# Fitting a nanobody to a DUF2087 protein

An exposed tryptophan surrounded by charged side chains poses a chemical problem: a partner must cover the greasy ring without stranding nearby polar groups away from water. The target here, a DUF2087 domain-containing protein from an unclassified Micromonospora, presented such a site. All structures and binding effects below were computed, and none was measured.

Target sequence: MTRYLAADPIVNYHGTLTAWHGMFRVTNNYGTRLALRDPWGNRITCRAGSATVVDMPRLTESRAEVLLLLWNRTVGRVPDTRTRNWLLDQKLIEAVEDRDGFYRLTRLGVMAMDSVYRWHR

Starting nanobody: QVQLQESGGGVVGPGGSLRLACAFSGRNFNRYTMAWFRQTPGEERDFVAAISWSDGTPSYGDFVEGRFTITRDNAKNTVNLQMNFLKPEDTADYYCAAVVRIGSYMRKQYWGQGTQVTVSS

Here is the predicted structure of the unmutated complex.
Amino acid sequence: MTRYLAADPIVNYHGTLTAWHGMFRVTNNYGTRLALRDPWGNRITCRAGSATVVDMPRLTESRAEVLLLLWNRTVGRVPDTRTRNWLLDQKLIEAVEDRDGFYRLTRLGVMAMDSVYRWHR
Amino acid sequence: QVQLQESGGGVVGPGGSLRLACAFSGRNFNRYTMAWFRQTPGEERDFVAAISWSDGTPSYGDFVEGRFTITRDNAKNTVNLQMNFLKPEDTADYYCAAVVRIGSYMRKQYWGQGTQVTVSS
């Protein structure tokens, strides 16, 4: 039985406050308004219509653990070939130029990690 | 490094006015979108107002209803929030924030320490 971790929604904010454009985790949904945070401490509240849900792949514990490791270390190895290939296929990680066997999170990978770990509350 | 210091909070009766100020210390103030947020205990920080770095366009949260005005002075590295017709529900800690975009998906958002506004009958 595959166990998927519970995840908060990830949205792309595209409203009038252009300095905040981009992806966030939804921390509170008030219906017509959302509270949004990202792992770097950025916050905004906005009208729900200013944000569009991002289609996020579901993470098992092993997938999420690799993402968290890469978040903490910036770059790292991913020894398990099945997990590595899945993460690459989902575009959650990418190879590091000029460092064979090393990977880092993509932007989407950071948000997938945050969706389950709720990083930097 | 950026530091923000709020001032101008206090106690006022309903219908009263206050003017909050935020002093910005650091380089390149003119590249920052400046904002005010407010927070009551146990809740997320709620967006109050922002003023764009690029053209000075202000934006306001819906609850402001025309009662507040945000302004900036790039020569003095300050941003102000004029608050009129204050209501008891405006009672909160008010935080200055400065946000700049770094690269393709990064935002850096700095926070002040907050200034208390209390509207009491």
């Amino acid at each position: 039985m595959t166990r998927y971790l519970a995840a908060d929604p990830i949205v792309n904010y595209h409203g009038t406050l252009t300095a905040w454009h981009g992806m966030f985790r939804v921390t509170n949904n008030y219906g017509t308004r959302l509270a949004l945070r990202d792992p770097w401490g950025n916050r905004i509240t906005c009208r729900a219509g200013s944000a569009t849900v991002v289609d996020m792949p579901r993470l098992t514990e092993s997938r999420a653990e690799v993402l968290l490791l890469l978040w903490n270390r910036t770059v790292g190895r991913v020894p398990d070939t099945r997990t590595r290939n899945w993460l690459l296929d989902q575009k959650l990680i990418e190879a590091v130029e000029d460092r064979d066997g090393f990977y880092r999170l993509t932007r989407l990978g950071v948000m997938a990690m945050d969706s389950v770990y709720r990083w930097h509350r | 490094q950026v530091q923000l210091q709020e001032s101008g909070g206090g106690v006022v009766g309903p219908g009263g006015s206050l003017r909050l100020a935020c002093a910005f210390s650091g380089r390149n103030f003119n590249r920052y979108t400046m904002a005010w947020f407010r927070q009551t205990p146990g809740e997320e920080r709620d967006f109050v107002a922002a003023i764009s770095w690029s053209d000075g366009t202000p934006s306001y949260g819906d609850f402001v209803e025309g009662r507040f005005t945000i302004t900036r002075d790039n020569a003095k590295n300050t941003v102000n929030l004029q608050m009129n017709f204050l209501k008891p529900e405006d009672t909160a800690d008010y935080y200055c924030a400065a946000v700049v975009r770094i690269g393709s998906y990064m935002r850096k958002q700095y926070w002040g320490q907050g200034t208390q506004v209390t509207v009491s009958s």

Numbering is sequential along each chain and follows no antibody scheme. The nanobody's CDR1, CDR3 and framework enclosed target W20, while framework carboxylates paired with target R33, R37 and R47. Each mutant was made from, and compared with, the best design so far; its substitutions were carried forward only if the prediction improved.

## 1. S59D

Binder S59, in CDR2, grazed target T16 and L17. The mutant was predicted to bind worse. It had no reliable pose, so the aspartate's effect could not be traced to a contact.

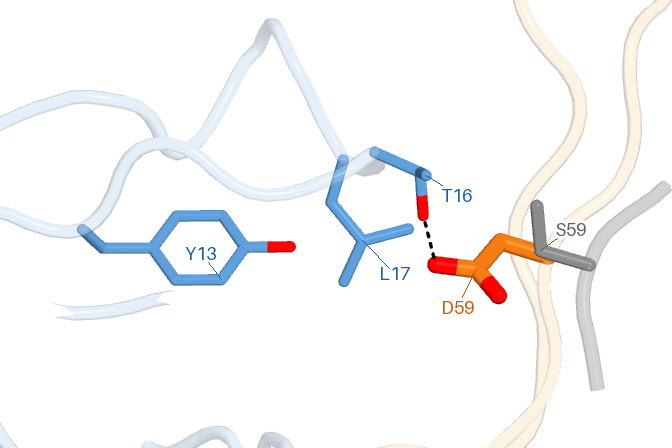
S59D near target Y13, T16 and L17, with the old side chain gray, the new one orange and target residues blue. These views use one predicted model apiece and draw its polar contacts as dashes; the text follows the consensus of the predictions, so the two can differ.

## 2. A50K, V99S, Y105P

Binder A50 brushed target L17 and W20; in CDR3, V99 lay against target A19 and W20, and Y105 against target R107. The substitutions were expected to hurt. No dependable pose emerged, but polar groups beside W20 or the missing aromatic ring could have been responsible.

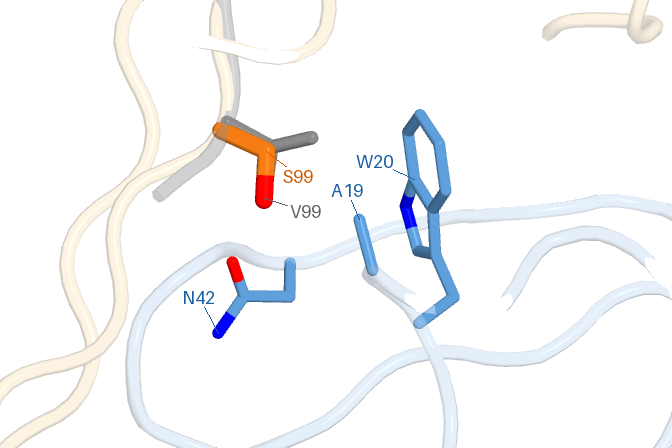
V99S, overlaid on the earlier pose, with target A19, W20 and N42.

## 3. Y105W, R107L

Binder Y105 rested on target R107. The binder's own R107 contacted target W20, F24 and N42, hydrogen-bonded to the H21 backbone and formed a salt bridge with D38.

This mutant was predicted to bind better and became the best design so far. W105 reached target W40 as well as R107. L107 gave up the salt bridge but kept its packing and backbone hydrogen bond with target N42. A broader ring, or no longer having to desolvate an arginine, may explain the gain.

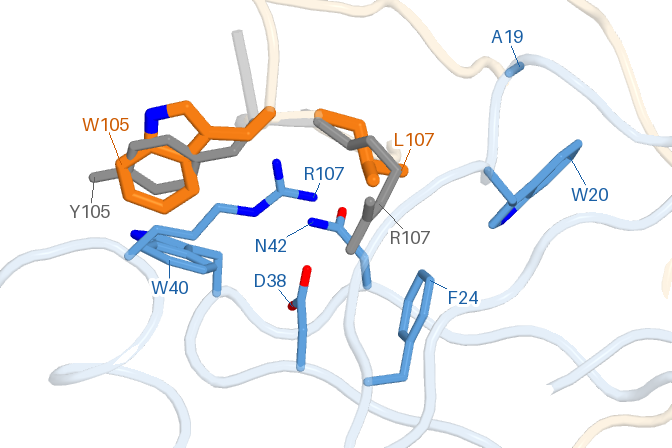
R107L and Y105W among target W20, F24, D38, W40, N42 and R107.

## 4. S104Q, W105D, L107T

Binder S104 had no lasting contact, W105 covered target W40 and R107, and L107 met target N42. By the model, the mutant was far less likely to bind. Its placement was uncertain; replacing large hydrophobic side chains with small polar ones plausibly removed useful packing.

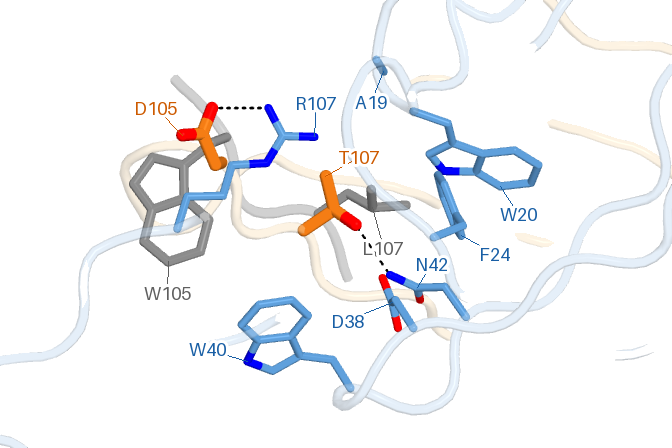
L107T and W105D with target W20, F24, W40, N42 and R107.

## 5. S52Q

Binder S52, in CDR2, made no steady contact. The substitution was predicted to stabilize the complex and was kept. Q52 hydrogen-bonded to the backbone of target T16, suggesting that the longer side chain bridged a gap serine could not.

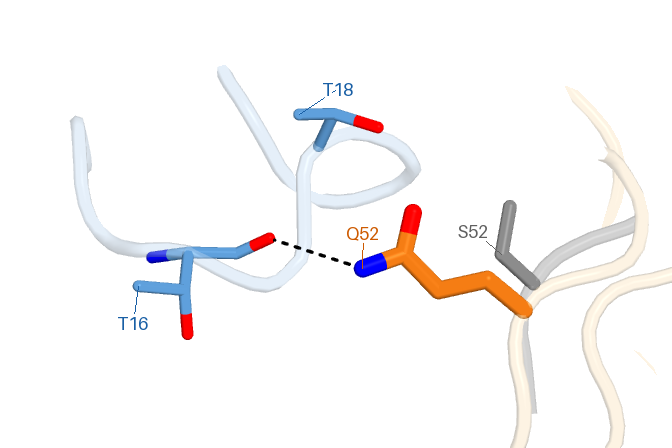
S52Q beside target T16 and T18.

## 6. L107I, Q109R

Binder L107 now lay against target W20 and N42. Q109, also in CDR3, touched both and target R43, and hydrogen-bonded to N42 and R43. The pair was expected to hurt greatly. No credible pose remained. Arginine may have been repelled by target R43, or isoleucine's branching may have fitted poorly.

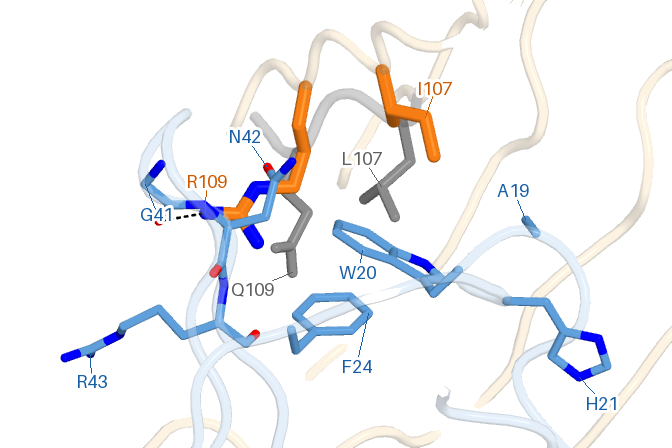
Q109R and L107I near target W20, F24, N42 and R43.

## 7. Q52R, W105Y, Q109N

Binder Q52 bonded to target T16, W105 covered target W40 and R107, and Q109 met target W20, N42 and R43. Predicted binding was much worse. The model could not place this mutant with confidence, though a smaller ring and a shorter amide might both have lost reach.

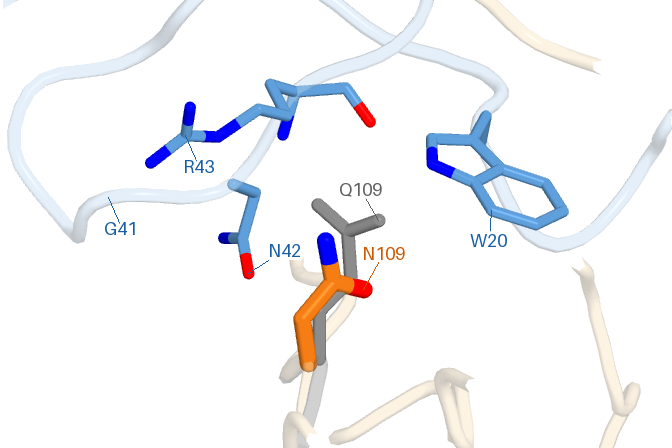
Q109N, superimposed on the earlier pose, with target W20, N42 and R43.

## 8. R101K

Binder R101, in CDR3, leaned on target A19 and hydrogen-bonded to the backbones of A19 and H21. Lysine was predicted to destabilize the complex. It kept only the H21 bond, perhaps because an ammonium group cannot span acceptors as guanidinium does. Binder Q52 also lost its bond to target T16.

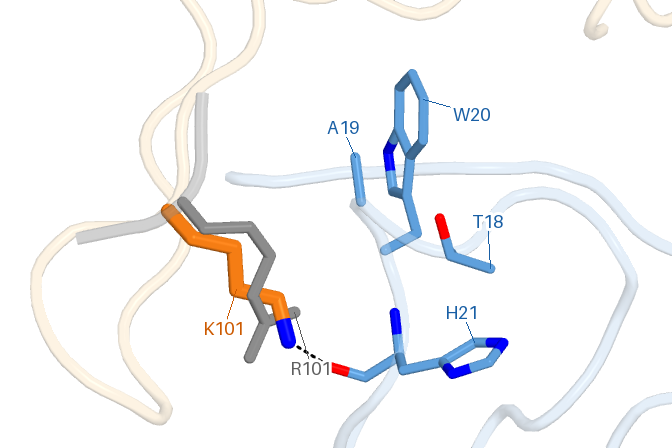
R101K beside target T18, A19, W20 and H21.

## 9. Q52G, W105Y, L107R

Binder Q52 held the target's T16 backbone, W105 met target W40 and R107, and L107 met target W20 and N42. The model judged this mutant much less likely to bind. It gave no trustworthy pose, but the changes undid the earlier CDR3 improvement and removed the glutamine's hydrogen-bonding group.

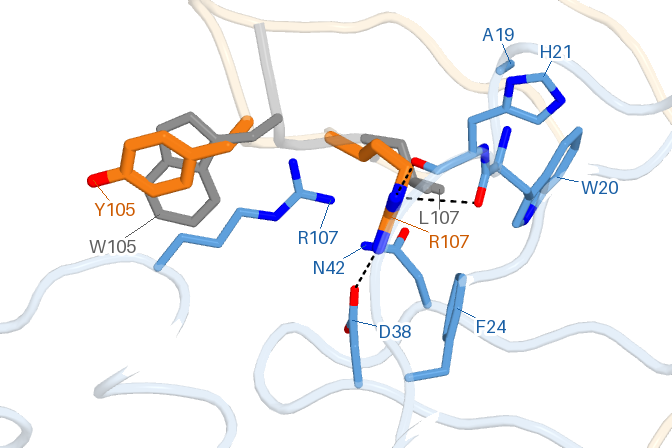
L107R and W105Y with target W20, F24, D38, N42 and R107.

## 10. V99I

Binder V99 sat against target W20. With isoleucine there, the nanobody was predicted to bind far worse. I99 still touched W20, but binder T33 lost that ring, R101 lost its packing on target A19, and E44 lost its hydrogen bond to target T27. One extra carbon apparently crowded a tight fit.

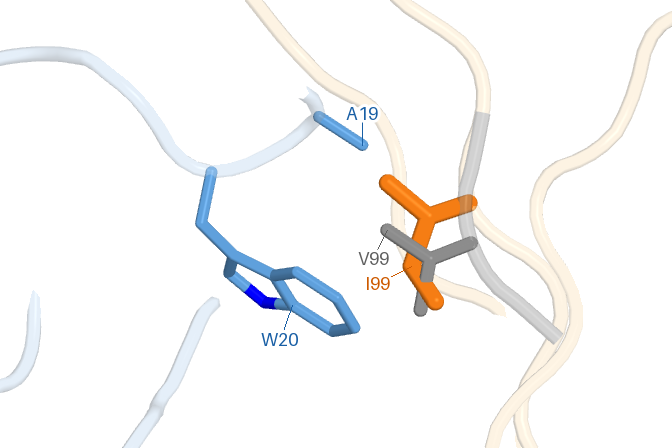
V99I against target A19 and W20.

## 11. P58T, S59D, R101K

In CDR2, binder P58 had no steady contact and S59 skimmed target T16 and L17; R101 engaged target A19 and H21. Together the substitutions were expected to help, and all three were carried forward.

D59 packed against target T16 and L17 and formed a salt bridge with target R47. T58 grazed T16, and K101 kept the A19 packing and H21 bond. Binder A50 and Q52 also settled against target L17. S59D and R101K had each been unfavorable alone, so context evidently mattered. Removing the proline may have let the aspartate reach R47, but P58T was never tested alone.

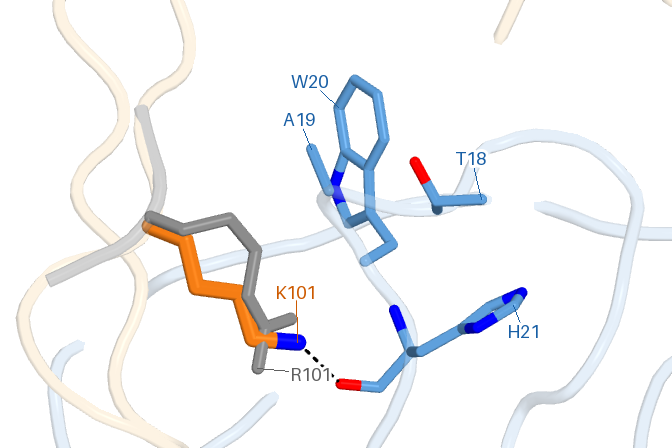
R101K with target T18, A19, W20 and H21.

## 12. T33G, D59G, M106R

Binder T33, in CDR1, contacted target W20, D59 paired with target R47, and M106, in CDR3, lay on target W40. The mutant was predicted to destabilize the complex severely. R106 still met W40, but G33 scarcely reached W20 and G59 lost the salt bridge. The missing side chains probably contributed.

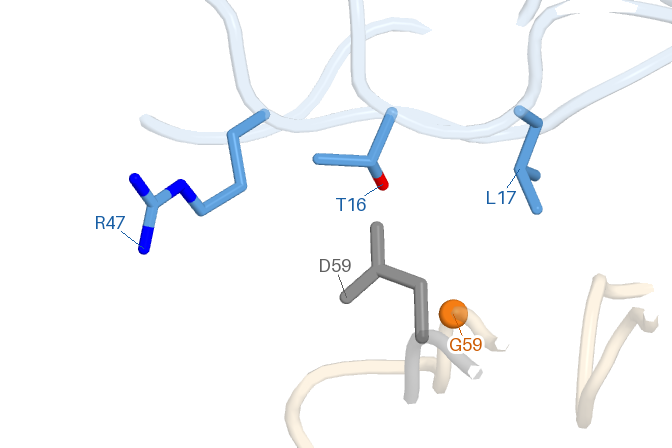
D59G near target T16, L17 and R47.

## 13. A50P, V99L, L107G

Binder A50 touched target L17, V99 touched target W20, and L107 now spanned target W20, F24 and N42. Much weaker binding was predicted. No pose was convincing; possible causes included a strand distorted by proline, crowding at 99 and a cavity at 107.

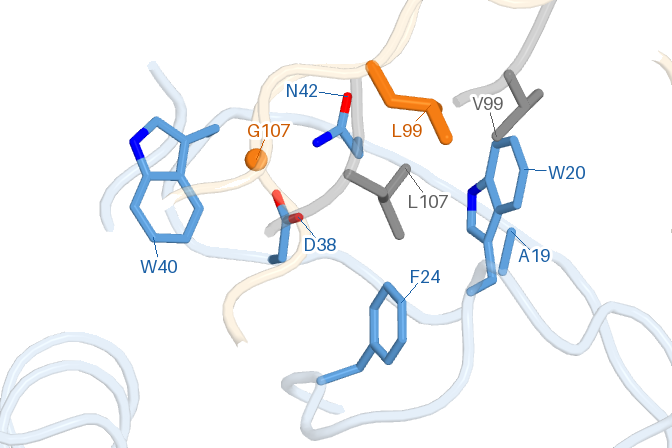
L107G and V99L among target A19, W20, F24 and N42.

## 14. K101T, M106L, Q109R

Binder K101 engaged target A19 and H21, M106 met target W40, and Q109 lay along target W20, N42 and R43. These changes were expected to hurt badly. The pose was unresolved, as in the earlier mutant containing Q109R. That was consistent with repulsion by target R43 without isolating it.

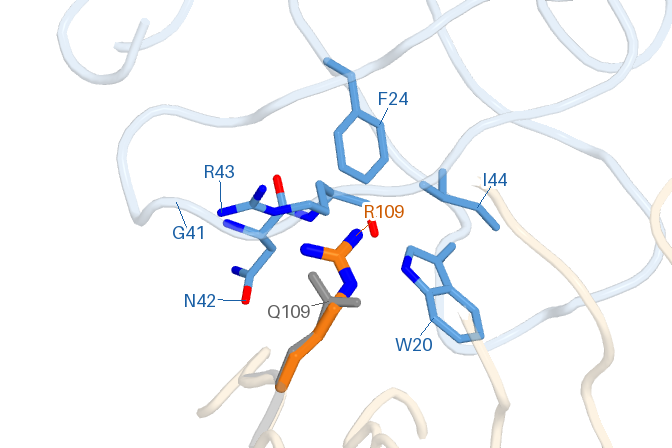
Q109R, laid onto the earlier pose, with target W20, N42, R43 and I44.

## 15. T33V, A35P, D59Q

Binder T33 rested on target W20, A35 brushed it, and D59 paired with target R47. Binding became far less likely, by the model. No firm pose was found. Glutamine could not supply the salt bridge, and proline may have disrupted the strand.

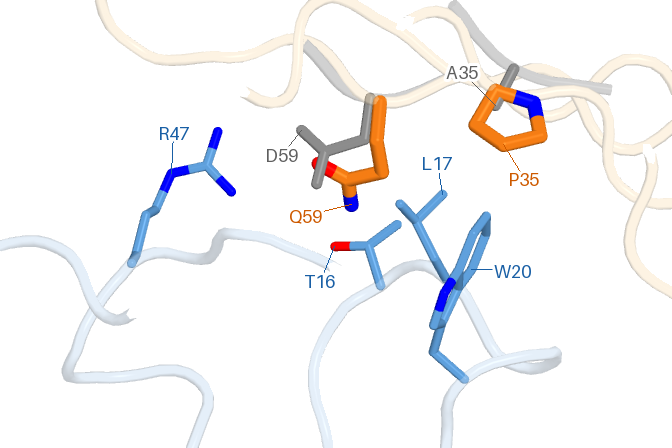
D59Q and A35P, overlaid on the earlier pose, with target T16, L17, W20 and R47.

## 16. T33I, D59W

Binder T33 bordered target W20, and D59 contacted target T16, L17 and R47. The mutant was predicted to bind much worse. It lacked a reliable pose, leaving added bulk and the lost negative charge as possible explanations.

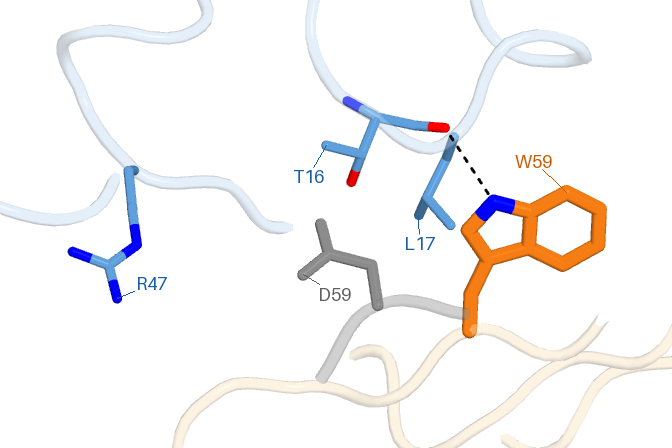
D59W near target T16, L17 and R47.

## 17. N28T, V100I

Neither binder N28, in CDR1, nor V100, in CDR3, touched the target consistently. Predicted binding was essentially unchanged, and the substitutions were not kept. The new residues made no steady contact either, which probably explains the tolerance.

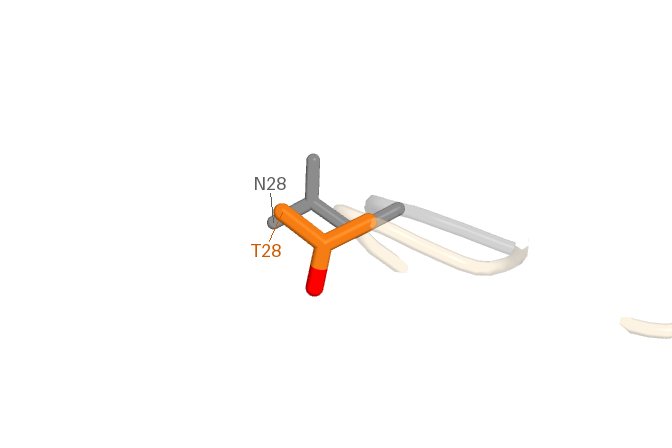
N28T, with no target residue close enough to be drawn.

## 18. T33V, L107R

Binder T33 met target W20, and L107 met target W20, F24 and N42. A large destabilization of the complex was predicted. V33 packed on target A19 and W20, while the binder's R107 regained the salt bridge to target D38 and bonded to the H21 and M23 backbones. However, position 107 and binder F37 both lost W20, and binder D46 lost its salt bridge to target R33. The new local bonds seemingly came at the expense of the wider fit.

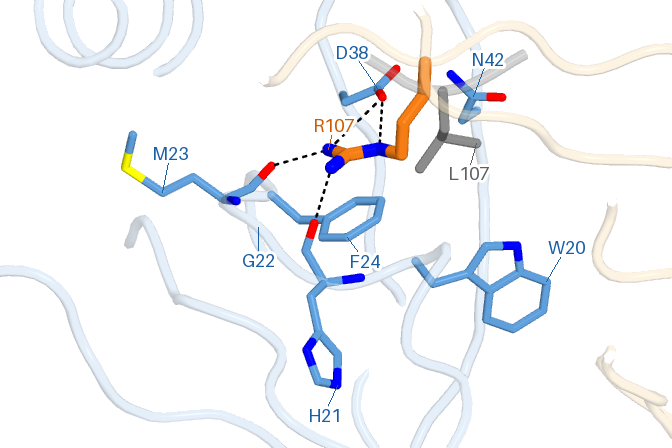
L107R among target W20, H21, M23, F24, D38 and N42.

## What the target wants

The best design overall was mutant 11, carrying S52Q, P58T, S59D, R101K, Y105W and R107L. It was predicted to bind far better than the starting nanobody, with moderate confidence in the modelled interface.

Final sequence: QVQLQESGGGVVGPGGSLRLACAFSGRNFNRYTMAWFRQTPGEERDFVAAIQWSDGTTDYGDFVEGRFTITRDNAKNTVNLQMNFLKPEDTADYYCAAVVKIGSWMLKQYWGQGTQVTVSS

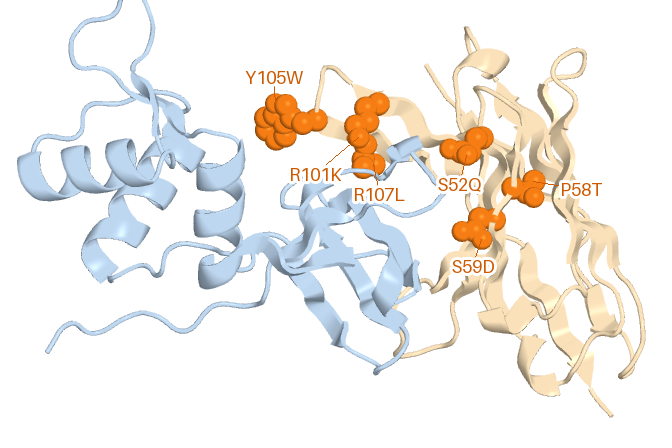
The final complex, with the target pale blue, the binder pale orange and the side chains that differ from the start as orange spheres.

The predictions favored a snug enclosure of target W20 by binder T33, F37, V99, L107 and Q109, with valine preferred to isoleucine at 99. They favored tryptophan at 105 together with leucine at 107, the ring covering target W40 and R107. In CDR2, they favored glutamine at 52, reaching target T16 and T18, and an aspartate at 59 paired with target R47. That aspartate, like lysine at 101, was favorable only in the combination that included T58.

The framework, never varied, supplied packing by F47 on target L17 and I44, and salt bridges from E44, D46 and D62 to target R37, R33 and R47, respectively.

The predictions argued against extra bulk at binder position 99 and, less firmly because those substitutions came in groups, against arginine at 107 or 109, proline at 35 or 50, and replacing T33 or the paired D59.